Mutating a minibinder against a DUF3298 domain-containing protein

The target is a DUF3298 domain-containing protein with this sequence: MKKLLVAALVALLVVSCGNYGHSISKLKDIEFDSVTVDSVYNLTKEPNSPRISISFRILYAKGKKANIINDSLLQSAMLGYRSISAHNNHLSFKQRIDTIASLLIADYKDSYSDMYMLDRNNPDNYNFKCHIRTKVESFKNNIITYTANVYYRLNKELEVHLPVALNFNATTGQLIHLDDLFVSGYQPLLNEIIEKELIEQFHAGDQAGLRKMKICAYTPIYPSENFILKKDKIIFVYEQEEIAPHDKGEIRVAIDNEELTKILK

The starting minibinder has this sequence: MNKEVLEELQELYASGEIENAEEIYAFFKENLKDKVKSPEDFREAAKALPGNSLKRAIVLLRLGKEVGIPLSEIKKAVAEALFGPPD

In silico complex, binder last:
Amino acid sequence: MKKLLVAALVALLVVSCGNYGHSISKLKDIEFDSVTVDSVYNLTKEPNSPRISISFRILYAKGKKANIINDSLLQSAMLGYRSISAHNNHLSFKQRIDTIASLLIADYKDSYSDMYMLDRNNPDNYNFKCHIRTKVESFKNNIITYTANVYYRLNKELEVHLPVALNFNATTGQLIHLDDLFVSGYQPLLNEIIEKELIEQFHAGDQAGLRKMKICAYTPIYPSENFILKKDKIIFVYEQEEIAPHDKGEIRVAIDNEELTKILK
Amino acid sequence: MNKEVLEELQELYASGEIENAEEIYAFFKENLKDKVKSPEDFREAAKALPGNSLKRAIVLLRLGKEVGIPLSEIKKAVAEALFGPPD
């Protein structure tokens, strides 16, 4: 009787859990697999102990051009812009991610244990979180779009939601930059197009209205290095507080390729 | 940025005279607060900070807020401290 109930539950779980939470993508001899890290360490044995919580779901390339793509991932904003050129080639992508997680836990223990023991009335100030989630999409125009959402909470004073977007040439594995997409001298026209879209999107009326809303109030508009290539448009992504106040959140500016015909290569 | 003062901080940390993030920050506040005025000064300070990744991240957060460094620069420096390989 117990075995029949367990078998039924297992069958339902297998059907329900098809491709949820894990995917492998294959584009032009490039496949994606996932590194999963789930780690929690509590500073004390008490029920309300502050803790570090790490949760990674990081897609990485396998197959042809995988090393080129994975090097770009490791050097990206997703992982703190670190150069890996001086570091050895002996570690796998998974081993590198596991090492980052292990070092975070070790440093959490070393840094927060003594500080918390002197400040036990404020446990929330010692909660550290680091969550990374990634997604890969493919399009007919030979582009792989890799997106990451990075969340980390250092302490009570800093909480970060960081969107990251990387676009790869599926044939070469090379990261696509803005200068690869546009003719030389593109910046003034692209900036004008982005500003026009911001004015419309926020119902600002004009540039002065946009500034009154504190959008681009202290720096001229620029094209975000954080952009997503779609089939028929480019989406420029600005993280919370990058070009606007905190309450505006993350800002996305979608521009149809049709509006870009004068500057697209 | 005053290299002699940064070298003194590193020596105090190596000797164990300065140990935690609060002590590192206090040294900076007392000796260097008027010398970190720009994002470039802040990036230079970030390279010279002693301690593990989390100690450096805490100091960078507090220093950047104290001095008025743009939040984007603070976030970048904190991420580099947290995720970079140890050297």
């Amino acid at each position: 009787m117990k075995k029949l109930l367990v078998a039924a539950l297992v069958a339902l779980l297998v059907v329900s859990c098809g491709n949820y939470g894990h995917s492998i993508s294959k584009l032009k001899d490039i496949e994606f697999d996932s590194v999963t890290v789930d780690s929690v360490y509590n500073l004390t044995k008490e029920p309300n102990s502050p803790r570090i919580s790490i949760s990674f779901r990081i897609l990485y390339a396998k197959g042809k051009k995988a090393n080129i793509i994975n090097d770009s991932l490791l050097q990206s904003a997703m992982l703190g812009y670190r150069s890996i050129s001086a570091h050895n080639n002996h570690l796998s992508f998974k081993q590198r991610i596991d090492t980052i997680a292990s070092l975070l836990i070790a440093d959490y223990k070393d840094s927060y244990s003594d500080m918390y023991m002197l400040d036990r009335n404020n446990p929330d100030n010692y909660n550290f979180k680091c969550h990374i989630r990634t997604k890969v999409e493919s399009f007919k125009n030979n582009i792989i779009t890799y997106t990451a959402n990075v969340y980390y909470r250092l302490n009570k004073e800093l909480e970060v939601h960081l969107p990251v977007a990387l676009n790869f040439n599926a044939t070469t594995g090379q990261l696509i930059h803005l200068d690869d997409l546009f003719v030389s001298g593109y910046q003034p026209l692209l900036n004008e197009i982005i500003e026009k879209e911001l004015i419309e999107q926020f119902h600002a009326g004009d540039q002065a209205g946009l500034r009154k809303m504190k959008i681009c109030a202290y720096t001229p508009i620029y094209p975000s290095e954080n952009f997503i290539l779609k089939k028929d448009k480019i989406i420029f992504v600005y993280e919370q507080e990058e070009i606007a106040p905190h309450d505006k959140g993350e800002i996305r500016v979608a521009i149809d390729n049709e509006e870009l015909t004068k500057i697209l290569k | 940025m005053n290299k002699e003062v940064l070298e003194e901080l590193q020596e105090l940390y190596a000797s164990g005279e300065i140990e935690n993030a609060e002590e590192i920050y206090a040294f900076f506040k007392e000796n260097l607060k008027d010398k970190v005025k720009s994002p470039e000064d802040f990036r230079e300070a970030a390279k010279a900070l002693p301690g593990n990744s989390l100690k450096r991240a805490i100091v960078l957060l507090r220093l950047g807020k104290e001095v008025g460094i743009p939040l984007s620069e603070i976030k970048k420096a904190v991420a580099e401290a947290l995720f970079g390989p140890p050297d």

All structures and binding effects described here are computed predictions, and none has been measured in an experiment.

1. True or false: compared with the starting design, R43K changes predicted binding very little? True. Position 43, in the binder's third helix, makes no lasting contact with the target as either Arg or Lys, and the positive charge is preserved. Binder Pro85 loses its contact with target His87 at no apparent cost. The starting design remains the current lead.

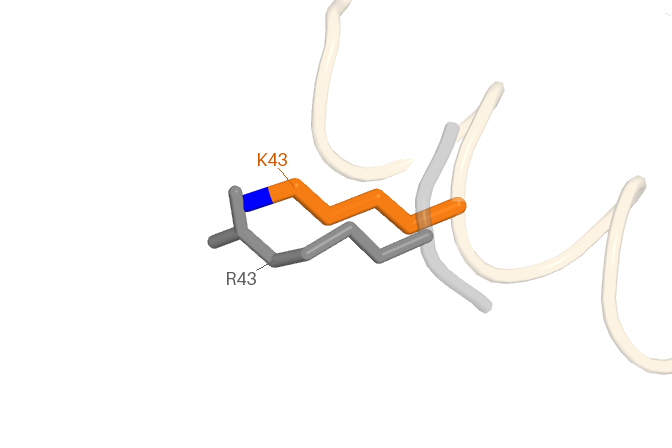
Close-up of R43K, with no target residue near enough to draw; in all close-ups, old side chains are gray, new ones orange and target residues blue. Dashes in these pictures mark polar contacts in a single prediction; the text counts only contacts that most of the models share.

2. With L12A, K33G and G84S together, is predicted binding tightened or loosened? Tightened, by the look of it. Positions 12 and 33, in the binder's first two helices, stay clear of the target. In the binder's final loop, Gly84 only grazed target Arg82, whereas Ser84 packs against it and forms a hydrogen bond. That is a plausible source of the gain, though no variant separates the three mutations. All are carried forward in what is now the current lead.

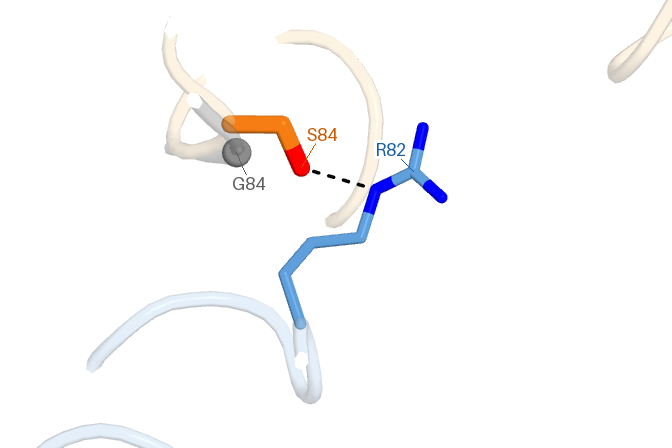
Close-up of G84S with target Arg82.

3. How should the variant with N20D, A21S and E73F rank against the current lead in predicted binding? Below it. Binder positions 20, in a loop, and 73, in the fifth helix, have no stable target contact before or after. Position 21, in the second helix, brushes target Met115 as either Ala or Ser. Elsewhere, binder Lys75 loses its salt bridges to target Glu239 and Glu241, and binder Leu61 leaves target Leu154. The harm may therefore be indirect, and the set is dropped.

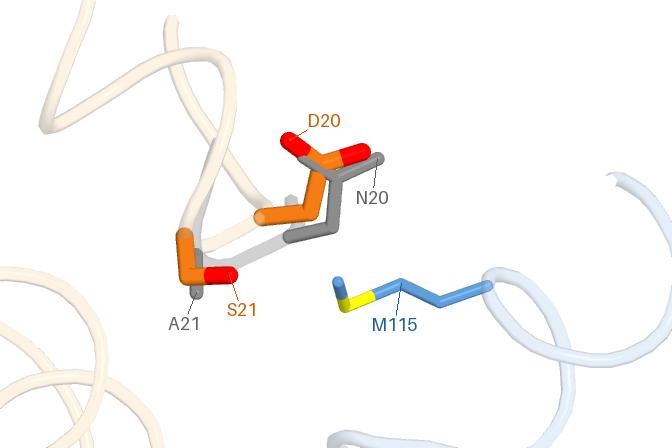
Close-up of A21S and N20D with target Met115.

4. May I ask whether N20D and A21S, combined with V67K, are bad news for predicted binding? No, neither good nor bad. Binder Ser21 again only skims target Met115, while Asp20 and position 67, in the fourth helix, make no lasting target contact. This casts suspicion on E73F in the previous trial, although it was not tested alone. The current lead stays.

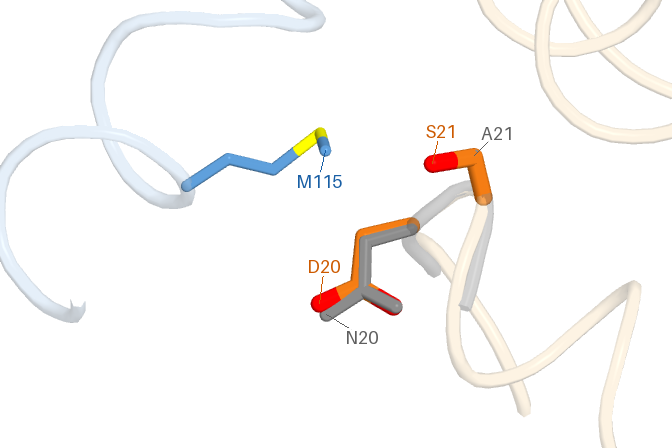
Close-up of A21S and N20D with target Met115.

5. What is the predicted effect of Y13K on binding? Negative, and strongly so. Tyr13, in the binder's first helix, has no regular contact with the target, yet the Lys variant cannot be placed on the target with any confidence. Interface contacts do not explain this. The aromatic ring may support the binder's own fold, and Tyr13 is retained.

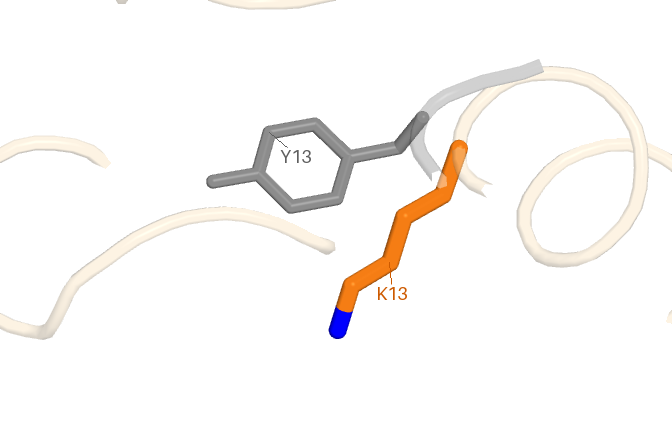
Close-up of Y13K, with the variant laid onto the earlier design's pose and no target residue near enough to draw.

6. True or false: compared with the current lead, K55L changes predicted binding very little? False; it deteriorates. Lys55, in the binder's fourth helix, forms a salt bridge with target Asp110 and rests against target Ser111. Leu has neither a charge nor a hydrogen-bonding group, and it keeps only a faint contact with Ser111. This polar patch of target helix seems to want a polar partner, so Lys55 stays.

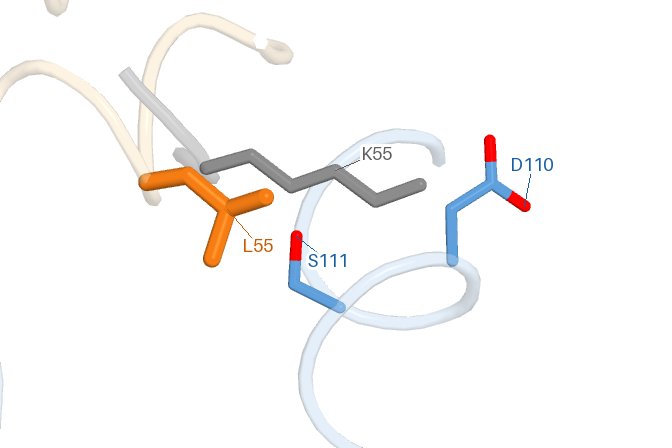
Close-up of K55L with target Asp110 and Ser111.

7. With L54P, is predicted binding tightened or loosened? Greatly loosened, it appears. Leu54, in the binder's fourth helix, nestles among target Asp107, Tyr108, Ser111, Tyr112, Phe128 and Leu154. With Pro there, no reliable binding pose emerges. Pro probably fills too little of this largely hydrophobic pocket, and its constrained backbone may also distort the helix. The mutation is discarded.

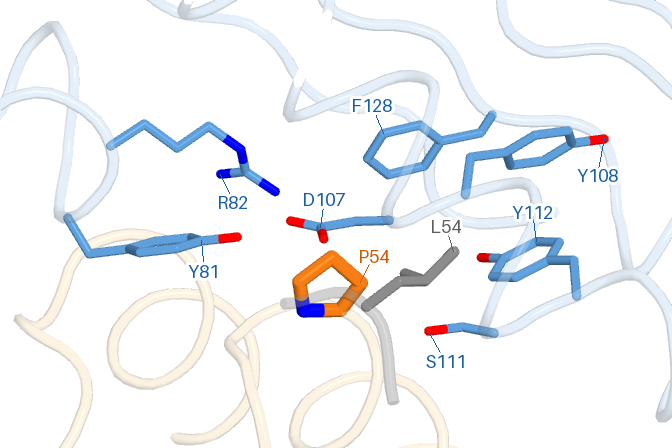
Close-up of L54P with target residues including Asp107, Tyr108, Ser111, Tyr112 and Phe128.

8. How should the S53D variant rank against the current lead in predicted binding? Far below it. Ser53, at the start of the binder's fourth helix, hydrogen-bonds to target Asp107 through both backbone and side chain. Asp53 loses these bonds and merely grazes target Gly80 and Tyr81, plausibly because the two carboxylates repel. Its neighbors are disturbed too: binder Asn52 trades its hydrogen bonds to target Asp110 and Ser111 for one to Asp107, and binder Leu54 leaves target Tyr112. Ser53 is kept.

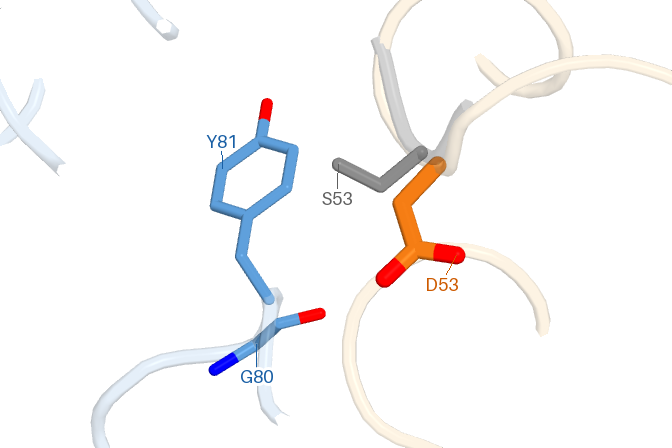
Close-up of S53D with target Gly80 and Tyr81, the old binder laid onto the new pose.

9. Might I ask whether F83Y is bad news for predicted binding? Yes, very bad news. Phe83, in the binder's fifth helix, packs against target Leu79, Gly80 and Cys130. With Tyr, the binder adopts a different pose, in which this residue lies against target Ala77 and Leu162 and makes a backbone hydrogen bond to target Arg82. The original nonpolar site may lack room for the added hydroxyl, or a partner for it. The current lead is unchanged.

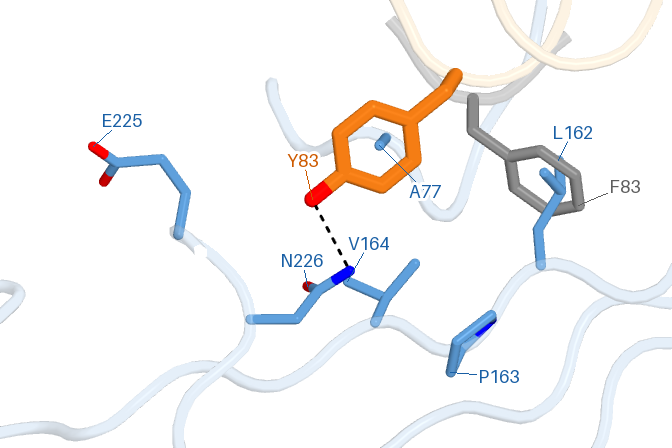
Close-up of F83Y with target residues including Ala77 and Leu162, the old binder laid onto the new pose.

10. What is the predicted effect of N20D, A21S and I24L on binding? Negative. Position 24, in the binder's second helix, has no persistent target contact as Ile or Leu, and positions 20 and 21 behave as before. Binder Lys65 exchanges its salt bridge with target Glu157 for a hydrogen bond to that residue's backbone, while binder Val78 gains contact with target Tyr152. These shifts do not clearly explain the decline, though Leu24 might alter the binder's internal packing. None of the three is adopted.

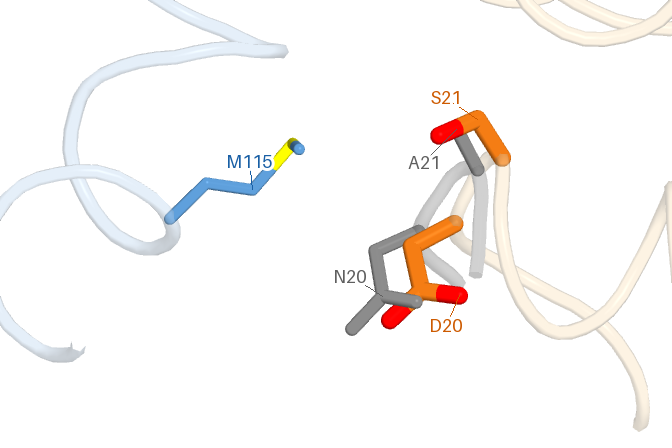
Close-up of A21S and N20D with target Met115.

11. True or false: compared with the current lead, F83W changes predicted binding very little? False; it deteriorates sharply. Binder Trp83 keeps the contacts Phe made with target Leu79, Gly80 and Cys130, and also reaches target Leu104. However, binder Ser53 loses its hydrogen bonds to target Asp107, and binder Lys75 loses its backbone bond to target Tyr152. The larger ring probably pushes the binder out of its seat. Together with the Tyr result, this suggests a site with little room to spare, and Phe83 stays.

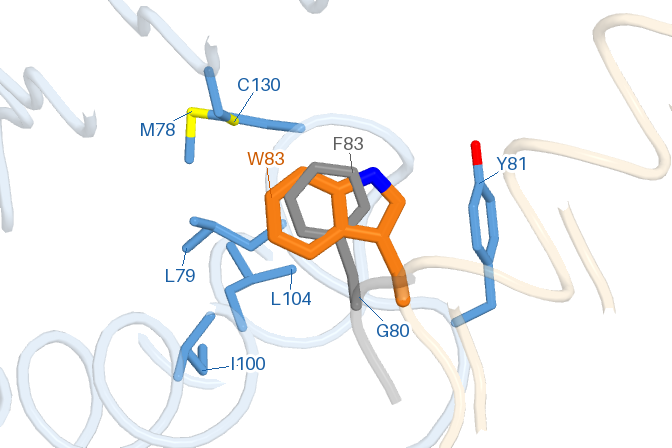
Close-up of F83W with target residues including Leu79, Gly80, Leu104 and Cys130.

12. With K55D, K75N and P86W, is predicted binding tightened or loosened? Seemingly neither. Binder Asp55 gives up the salt bridge to target Asp110 but hydrogen-bonds to target Ser111, a polar contact Leu could not offer. In the fifth helix, binder Asn75 still packs on target Val160, but a hydrogen bond to Glu239 replaces Lys75's salt bridges to Glu239 and Glu241 and its bonds to Tyr152 and Gln240. In the final loop, binder Trp86 brushes target Ser85 and Asn88, where Pro had no firm contact. Other contacts come and go, so gains may offset losses, and the individual effects are unknown. The current lead stands.

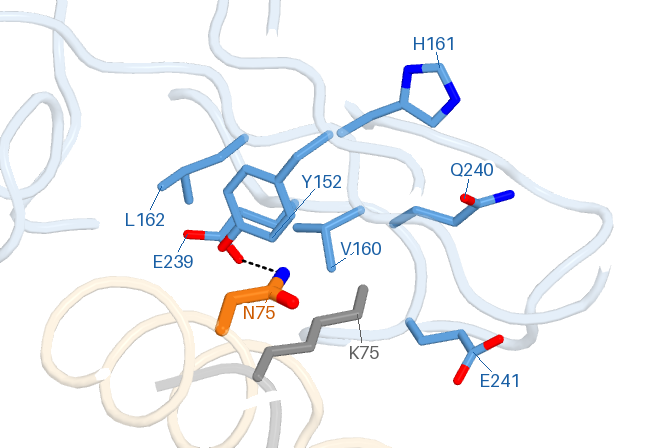
Close-up of K75N with target residues including Tyr152, Val160, Glu239, Gln240 and Glu241.

13. How should the L82M variant rank against the current lead in predicted binding? Far below it. Leu82, in the binder's fifth helix, packs against target Leu104, Phe128, Tyr152 and Leu154. Met holds on to all but Leu104. Further off, binder Leu61 parts from target Leu154, binder Lys75 from target Glu239, and binder Lys76 from target Tyr81. Branched Leu seems to fit this hollow better than the flexible, unbranched Met, and it is retained.

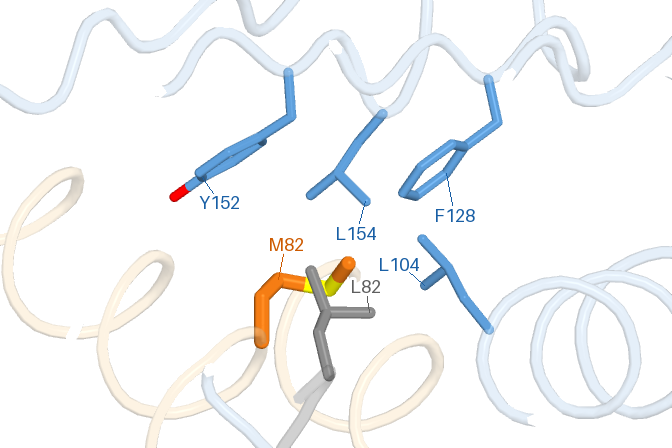
Close-up of L82M with target Leu104, Phe128, Tyr152 and Leu154.

14. If you don't mind my asking, is L54F bad news for predicted binding? No, it is good news. Like Leu, binder Phe54 packs against target Asp107, Tyr108, Tyr112, Phe128 and Leu154, but it reaches Leu104 in place of Ser111. The ring probably fills this aromatic-lined pocket more completely. That appears to outweigh the lost contacts of binder Asn52 and Lys55 with target Ser111, and the lost packing of binder Ser84 on target Arg82. This variant becomes the current lead.

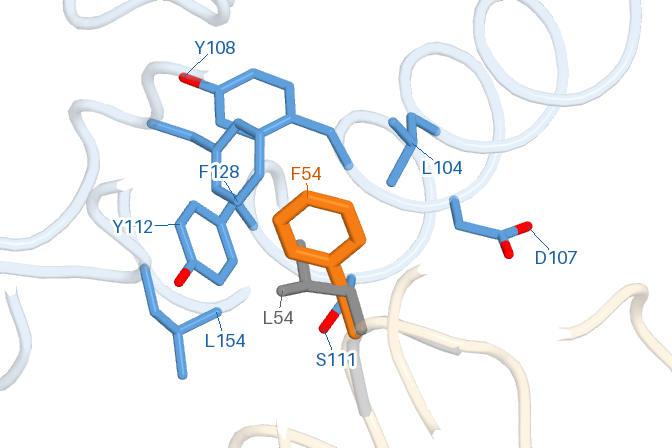
Close-up of L54F with target Leu104, Asp107, Tyr108, Ser111, Tyr112, Phe128 and Leu154.

The best design overall carries L12A, K33G, L54F and G84S. It is predicted to bind far better than the starting design, with a confidently modelled interface, and its sequence is: MNKEVLEELQEAYASGEIENAEEIYAFFKENLGDKVKSPEDFREAAKALPGNSFKRAIVLLRLGKEVGIPLSEIKKAVAEALFSPPD

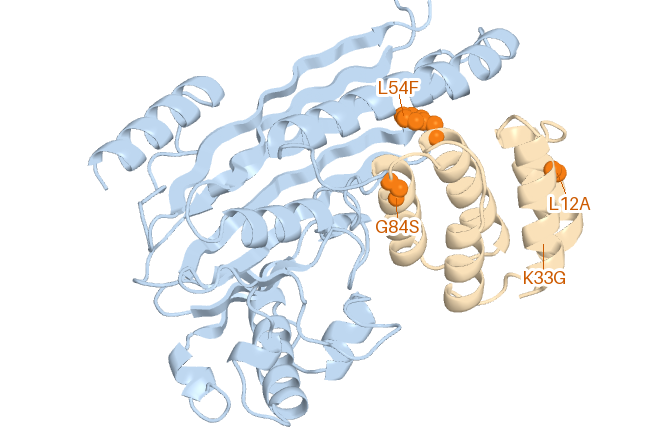
The final complex, with the target pale blue, the binder pale orange and the side chains that differ from the start shown as orange spheres.

What does this target want from a binder? The predictions favor closely fitted hydrophobic side chains on the binder's fourth and fifth helices. These are Phe54 among target Leu104, Tyr108, Tyr112 and Phe128; Leu82 against target Leu104, Phe128 and Tyr152; and Phe83 against target Leu79, Gly80, Ile100 and Cys130. Binder Ala57, Ile58, Leu61 and Val78 extend this surface, though they were not varied.

Around that core, the predictions favor polar partners for the target's acidic residues: a small, neutral Ser53 for target Asp107, Lys55 for target Asp110, and Lys75 for target Glu239 and Glu241. Other polar residues at 55 and 75 were tolerated in one combined variant. Ser84 arrived with a predicted gain, but its own contribution is unproven. The predictions argue against Asp at binder position 53, Pro at 54, Leu at 55, Met at 82, and Tyr or Trp at 83. They also favor keeping binder Tyr13, which shows that a residue can matter without touching the target.